The starting design was a 120-residue nanobody modelled against the transcriptional regulator MraZ from Bacteroidota, with all three CDRs and part of the framework lying across a patch of strands and a neighbouring helix. The structures and changes in binding described here were all computed, not measured.

Target: MMRFLGNFEARLDAKSRVFVPAPFRRLLQADGQPVLYLRKDVFEECLILYPASVWEAELDTLRRKLSKWNPSQQAVFRQYTREAVMVEMDANGRILIPRTLLEACNMTTDIVFLGVDDSLELWDKTTLEKTTLPNDIFRTQLVTLMDGTEQKAE

Starting nanobody: QVQLQESGGGSVQAGGSLRLSCVASGSFKRVYEMDWYRQAPGKQRELVAGIGSNGNAAYGDFVKGRFTISRDNAKNTVYLQMDSLKPEDTAVYYCAAVAEDEDGDQDDYWGHGTQVTVSS

Backbone model:
């Protein structure tokens, strides 16, 4: 089972390729997942890099939650899947990030890979710094989650 | 061009310690990730540890707290402190790095390897 943790700085080259950090690459290769999926996050200005098995599970979950006879739900599914891009690591461990995805996340050359358990997030370094929760907010929200006191989604 | 030079390998008895060093030199703008790999005869090369330019480190599962990777960015040097060595740690240890040349192109670079032998 893949568990991606930690963060590593990287840099896009002139051809918009980036080396996947070796600790993450090791996990991807050990699982035998030659194909990966790259998609802009629904909420944040970051990309999510999925192992194929994780992406397939996400699609299965989404498909189970929708009705084929509901046009609005079908449009959500279509858009969710249409915006994902299949990528492969090359022999040297690089992936090519499509320019449309770079533009969607306002990415420049300095990239951070974050391990987020079963997948990776790719962030522009400056955007990530601006998005990080202040420590007091982070501490408060974490305590609420760990205490078992659930806040209802509003 | 970037050159990686390993040092510190050798023979040690089980339970002993070794400290590997690897210096990156040559023509480059920046060195990003630096890593240690190992390869025993007849086995596939495997990651021992990797360390990013920000100092974050990760380890292979077999390390189990016995090894520590560190780096000195001013010297472009990565270290691997290996403690509680076991005979199964016997392998050639390779240094690797991702570095950016002056034109903004990136490549991975590999050292020639250093032999570590752990006897019972």
């Amino acid at each position: 089972m893949m568990r991606f943790l930690g963060n590593f700085e990287a840099r896009l080259d002139a051809k918009s390729r980036v080396f996947v950090p070796a600790p993450f690459r090791r996990l991807l290769q050990a699982d035998g997942q030659p194909v990966l999926y790259l998609r802009k996050d629904v909420f944040e200005e970051c990309l999510i890099l999925y192992p194929a098995s994780v992406w397939e599970a996400e699609l299965d979950t989404l498909r189970r939650k929708l009705s084929k006879w509901n046009p609005s739900q079908q449009a959500v599914f279509r858009q969710y899947t249409r915006e994902a891009v299949m990528v492969e690591m090359d022999a040297n461990g690089r992936i090519l990030i499509p320019r449309t995805l770079l533009e969607a996340c306002n990415m420049t050359t300095d990239i951070v890979f974050l391990g987020v358990d079963d997948s990776l997030e790719l962030w522009d370094k400056t955007t990530l710094e601006k998005t990080t929760l202040p420590n007091d907010i982070f501490r408060t929200q974490l305590v609420t989650l760990m205490d078992g006191t659930e806040q209802k989604a509003e | 061009q970037v050159q990686l030079q390993e040092s510190g390998g050798g023979s040690v008895q089980a339970g002993g310690s070794l400290r590997l060093s690897c210096v990156a030199s040559g023509s480059f703008k920046r060195v990003y990730e630096m890593d240690w790999y190992r390869q025993a005869p007849g086995k596939q090369r495997e990651l021992v540890a990797g360390i990013g330019s920000n100092g974050n480190a990760a380890y292979g599962d077999f390390v189990k707290g016995r090894f520590t990777i560190s780096r000195d960015n001013a010297k472009n040097t990565v270290y691997l402190q290996m403690d509680s060595l076991k005979p199964e740690d016997t392998a050639v240890y390779y240094c690797a790095a991702v570095a950016e040349d002056e034109d903004g192109d990136q490549d991975d670079y590999w050292g020639h390897g250093t032999q570590v032998t752990v006897s019972s």

Numbering runs sequentially along each chain, without an antibody scheme. In CDR1, Tyr32 lay against the target's Ala10 and Arg11, while Glu33 met its Pro21 and Ala22. CDR2 hydrogen-bonded to target Asn7 and Glu9, and CDR3 gathered around target Phe19 and Arg11, the latter salt-bridged to binder Glu100. From the framework, Leu47 rested on the target's helix at Ala22, Pro23 and Arg26.

## Trial 1: D35E and V98Y

Introduced into this binder, D35E and V98Y were a large setback for predicted binding. Asp35 in CDR1 had grazed target Ala22, and Val98 in CDR3 had sat against target Phe19. The variant could not be placed reliably. Both side chains grew, so crowding was plausible, though neither could be singled out.

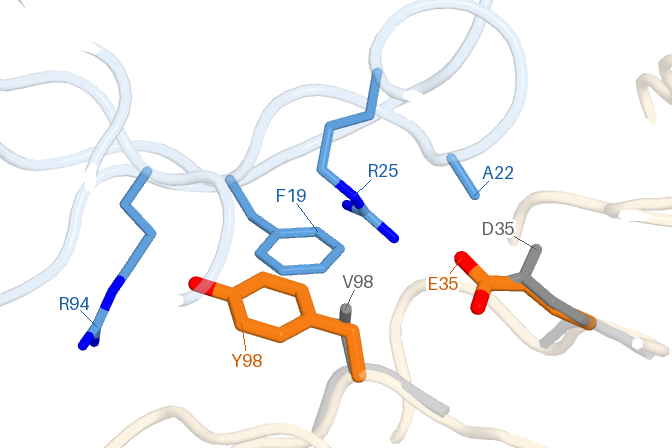
V98Y and D35E near target Phe19, Ala22, Arg25 and Arg94, with old side chains in gray, new ones in orange and target residues in blue. Throughout, dashed lines are the polar contacts of just the one model drawn; some don't hold up in repeat predictions, and the text doesn't count them.

## Trial 2: D107L

D107L on the binder brought predicted binding down against the running best, still the starting design. Asp107 in CDR3 had brushed target Phe19 and Asn92, and leucine brushed only Phe19. Such faint contacts explained little; perhaps a charge had been traded for a hydrophobic group with nowhere to bury itself.

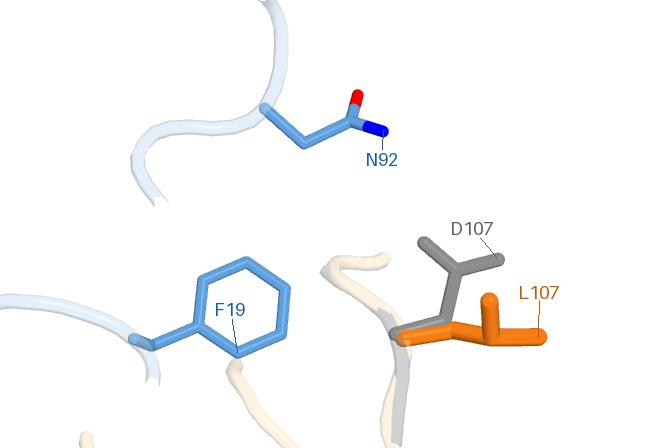
D107L beside target Phe19 and Asn92.

## Trial 3: G50E and N54S

G50E with N54S appeared to impair modelled binding severely. In CDR2, Gly50 had lain just within reach of target Phe8 and Pro23, while Asn54 had hydrogen-bonded to target Asn7 and leaned on Glu9. No convincing complex emerged. Glutamate may have found no room where glycine had been, or serine may have been too short to reach Asn7.

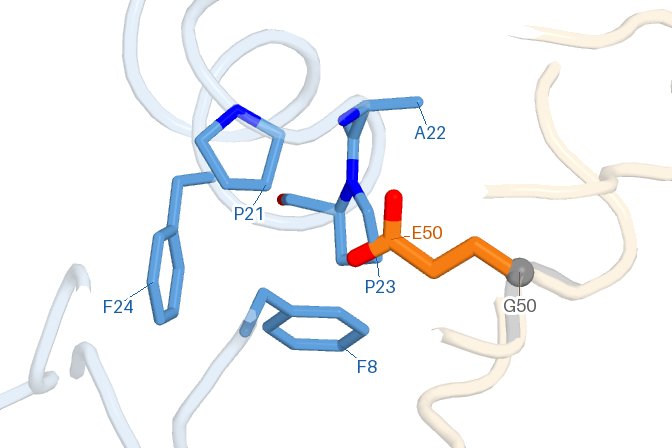
G50E laid onto the earlier design's pose, among target Phe8, Pro21, Ala22, Pro23 and Phe24.

## Trial 4: Y32V and A58I

The model's output for Y32V with A58I was greatly impaired binding. Binder Tyr32 had covered target Ala10 and Arg11, and Ala58 in CDR2 had fitted against target Pro23. With the variant's placement uncertain, I could only suspect the loss of the aromatic surface, a branched side chain pressing on the proline, or both.

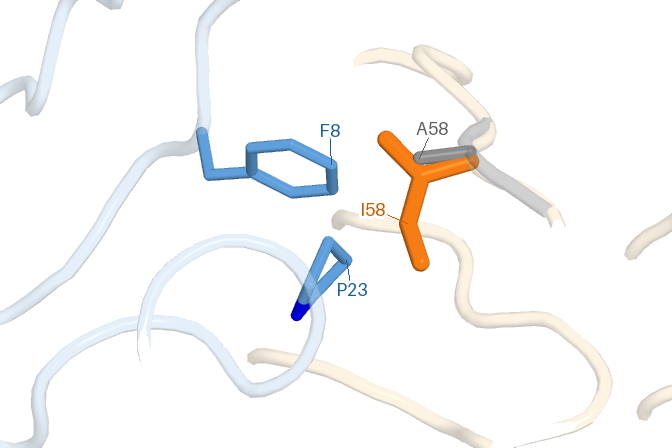
A58I superimposed on the earlier design's pose, with target Phe8 and Pro23.

## Trial 5: N56S and A58P

With N56S and A58P, the predicted grip on the target was far looser than before. Binder Asn56 had hydrogen-bonded to both the backbone and side chain of target Asn7, and binder Ala58 had touched Pro23. The variant found no dependable binding mode. Serine lacks the amide's reach, and proline restricts the backbone and removes its NH, so either could have unsettled CDR2.

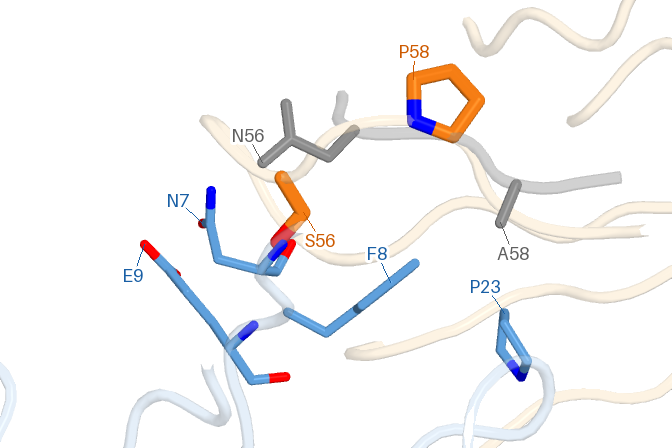
N56S and A58P laid onto the earlier design's pose, near target Asn7, Phe8, Glu9 and Pro23.

## Trial 6: Y32W

Next to the running best, the Y32W variant was predicted to bind the target better. Tryptophan kept this CDR1 position's packing against target Ala10 and Arg11 and extended it to Glu9, although binder Ser53 lost its hydrogen bond to that glutamate. The broader indole probably covered enough extra strand to outweigh the loss. Y32W was carried forward.

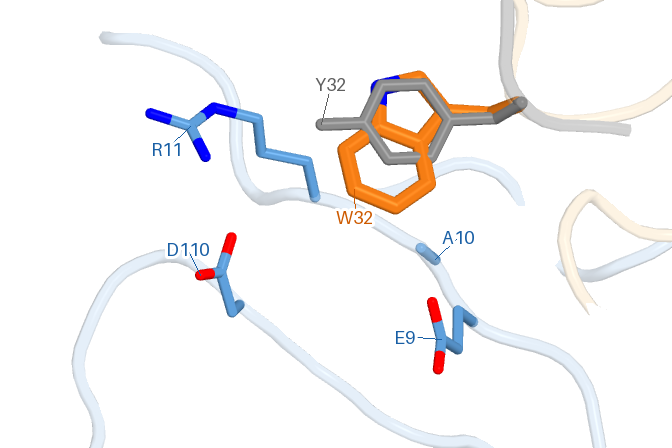
Y32W with target Glu9, Ala10, Arg11 and Asp110.

## Trial 7: E33I

Introduced into the Trp32 binder, E33I was a major setback for computed binding. Glu33 in CDR1 had packed against target Pro21 and Ala22 and hydrogen-bonded to the Ala22 backbone. Isoleucine contacted target Phe8 and Pro21 but could make no such bond, which suggested that hydrophobic contact alone was not enough here.

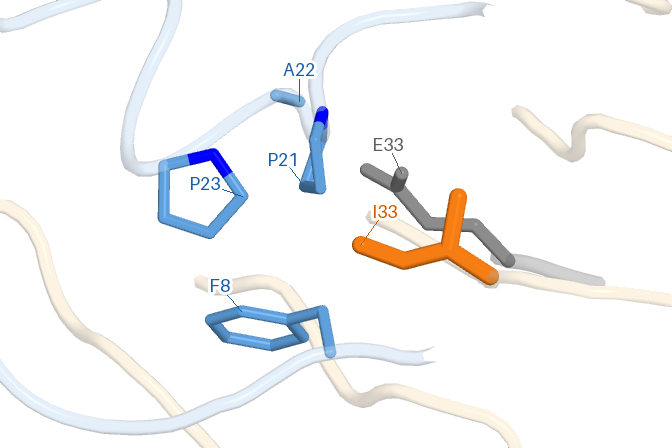
E33I among target Phe8, Pro21, Ala22 and Pro23.

## Trial 8: A57I

A57I on the binder left predicted binding about flat against the running best. Alanine and isoleucine alike only skimmed target Phe8, so the added bulk in CDR2 presumably pointed away from the interface. Ala57 stayed.

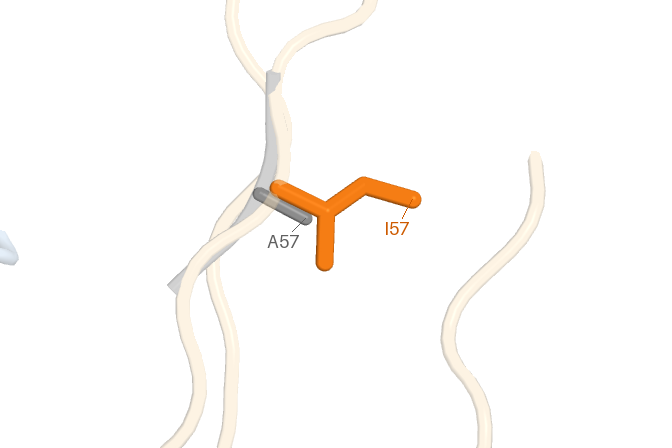
A57I, with no target residue close enough to be drawn.

## Trial 9: S53H and N54Y

S53H with N54Y appeared to impair predicted binding sharply. In CDR2, Ser53 had lightly touched target Glu9, whereas histidine held no consistent contact. Binder Tyr54 lay against Glu9 but gave up asparagine's hydrogen bond to target Asn7. Binder Trp32 also came off target Ala10, and framework Asp61 lost a salt bridge to target Arg26, as though the new rings had disturbed the fit well beyond their own loop.

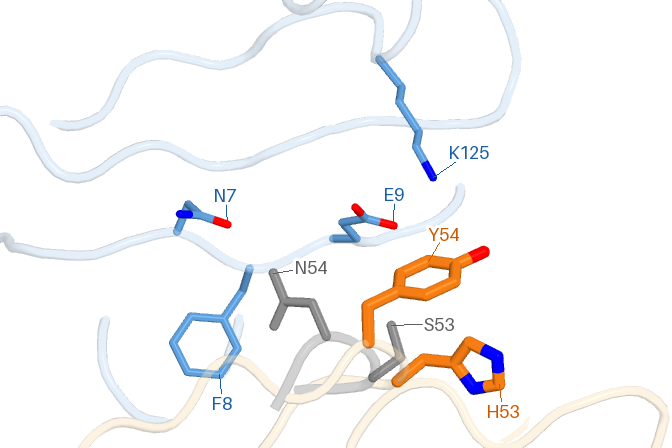
N54Y and S53H near target Asn7, Phe8, Glu9 and Lys125.

## Trial 10: E33Y and D108T

For E33Y with D108T, the model gave improved binding to the target. Binder Tyr33 exchanged glutamate's hydrogen bond to the target's Ala22 backbone for one to the Phe19 backbone, and lay along Phe19, Val20 and Pro21. In CDR3, Asp108 had packed against target Phe19, but threonine merely grazed it and Asn92; binder Gln106 also lost its packing on target Arg11.

Tyrosine, combining a ring with a polar tip, seemed the likelier source of the gain, though neither substitution was tested alone. Both joined Y32W in the running best.

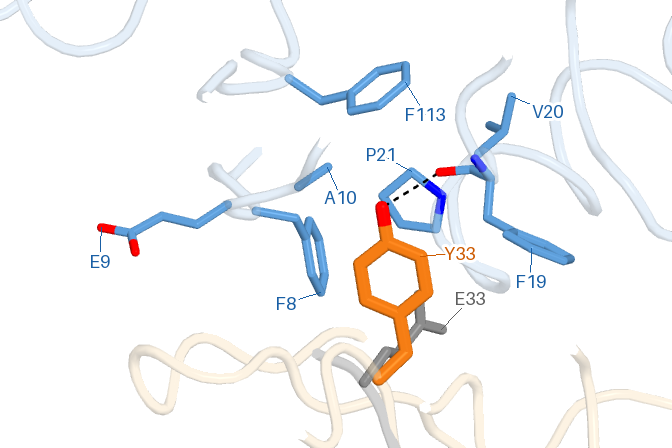
E33Y with target Phe8, Glu9, Ala10, Phe19, Val20, Pro21 and Phe113.

## Trial 11: Y59L and V98L

With Y59L and V98L, the modelled grip was much looser than before. Tyr59 in CDR2 had scarcely reached target Arg26, whereas Leu59 hydrogen-bonded to it through its own backbone. Binder Leu98, like valine, sat against target Phe19.

The whole nanobody had shifted, however. Its Asp35 and Asp107 gained salt bridges to target Arg25 and Arg94 respectively, and its Leu47 backbone bonded to target Gln29, but its Tyr33 lost the backbone hydrogen bond and the packing on target Phe19 and Val20. The new polar contacts apparently could not repay that loss.

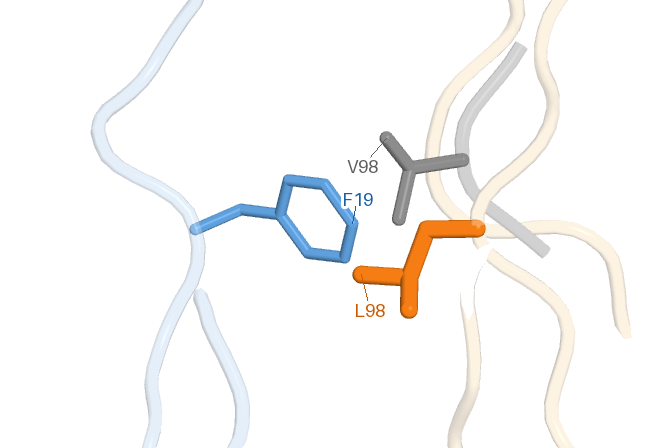
V98L beside target Phe19.

## Trial 12: G52S

Next to the running best, the G52S variant was expected to bind far worse. Gly52 in CDR2 had made only glancing contact with target Phe8, yet with serine the complex could not be modelled with confidence. Either there was no space for even a small side chain, I inferred, or the loop needed a backbone conformation that favors glycine.

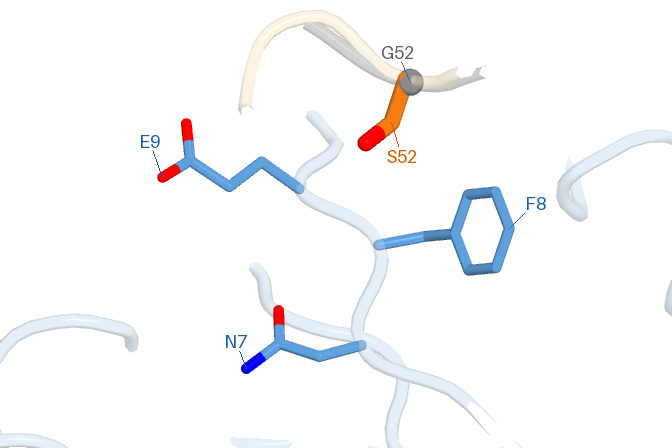
G52S near target Asn7, Phe8 and Glu9.

## Trial 13: D35Q

Introduced into this binder, D35Q was a severe setback for predicted binding. Asp35 in CDR1 by now rested against target Ala22, and the glutamine variant had no reliable placement. Lost charge may have mattered, but glutamate had kept the charge and also fared badly, albeit alongside V98Y. Extra length was the explanation that fitted both.

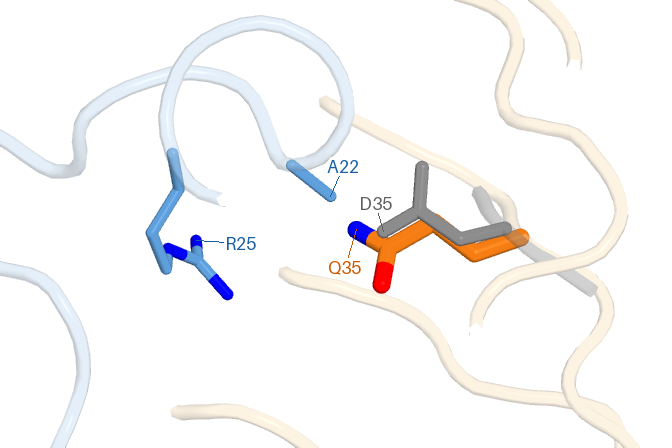
D35Q beside target Ala22 and Arg25.

## Trial 14: Y59F

Y59F on the binder kept computed binding roughly level with the running best. Either ring at this CDR2 position lay at the fringe of target Arg26, so the hydroxyl seemed to contribute little. Tyr59 was retained.

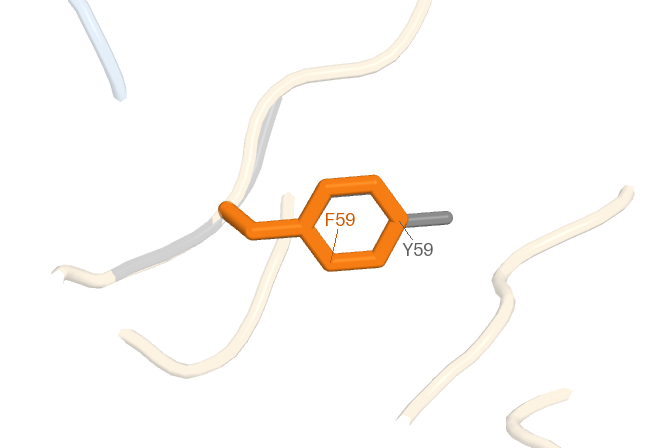
Y59F, with no target residue near enough to appear.

## Trial 15: Q106M and T108E

Q106M with T108E appeared to have essentially no effect on predicted binding. In CDR3, methionine lost glutamine's hydrogen bond to the target's Arg11 backbone, but stayed against Phe19 and reached Asp13. Binder Glu108 replaced threonine's marginal contacts with packing on target Phe19 and a salt bridge to Arg25. Gains and losses may have cancelled, and neither substitution was kept.

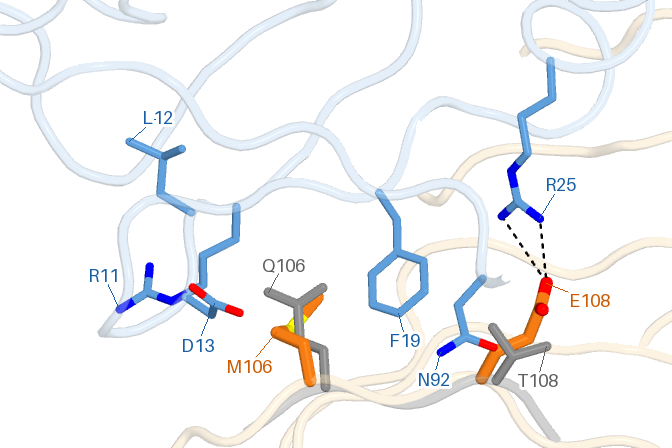
Q106M and T108E among target Arg11, Leu12, Asp13, Phe19, Arg25 and Asn92.

## Trial 16: Y33E and Q106L

The model's output for Y33E with Q106L was heavily impaired binding. Binder Tyr33 and Gln106 had both contacted target Phe19, and had hydrogen-bonded to the target backbone at Phe19 and Arg11 respectively. The variant gave no trustworthy pose. Glu33 had been tolerated earlier, alongside Gln106 and Asp108, so removing both backbone anchors together may have been the trouble.

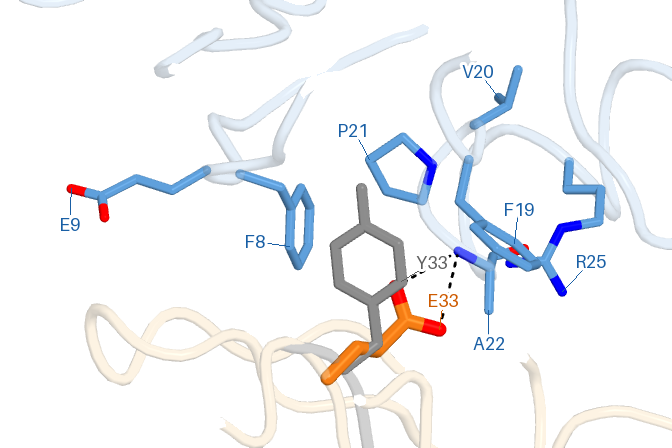
Y33E with target Phe8, Glu9, Phe19, Val20, Pro21, Ala22 and Arg25.

## The overall best and what the target wanted

The best design carried Y32W, E33Y and D108T. It was predicted to bind far better than the start, with a confidently modelled interface.

Final nanobody: QVQLQESGGGSVQAGGSLRLSCVASGSFKRVWYMDWYRQAPGKQRELVAGIGSNGNAAYGDFVKGRFTISRDNAKNTVYLQMDSLKPEDTAVYYCAAVAEDEDGDQDTYWGHGTQVTVSS

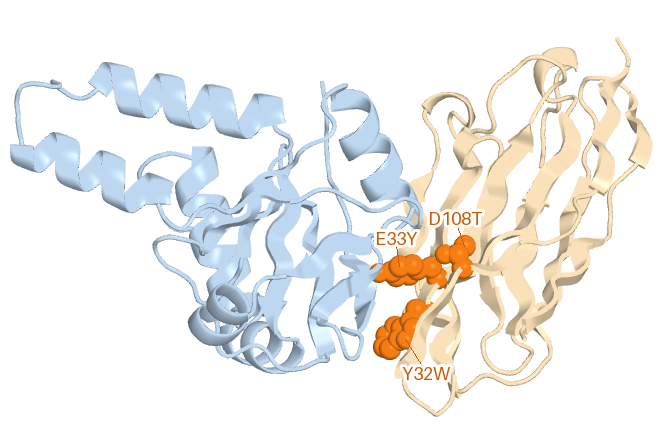
The whole final complex, with the target in pale blue, the binder in pale orange and the side chains that differ from the start as orange spheres.

The predictions favored two aromatics in CDR1: a broad ring at position 32 over target Glu9 to Arg11, and at 33 a ring that could also hydrogen-bond to the target backbone. Around them, the favored binder kept Asn54 and Asn56 as amide partners for target Asn7, a compact Val98 on target Phe19, and Leu47 and a small Ala58 against the helix. Its Gln106 bonded to the backbone of target Arg11, while its Arg30, Asp61 and Glu100 paired with target Glu9, Arg26 and Arg11 respectively.

The predictions disfavored lengthening binder Asp35, adding a side chain at Gly52, or placing isoleucine at 33 or leucine at 107. Extra bulk at binder positions 50, 53, 54, 58 and 98 also looked unwelcome, though that evidence came only from paired substitutions. Peripheral changes such as A57I and Y59F were tolerated without benefit. Overall, predicted binding was best served by broadening the packing while keeping hydrogen bonds to the target's backbone.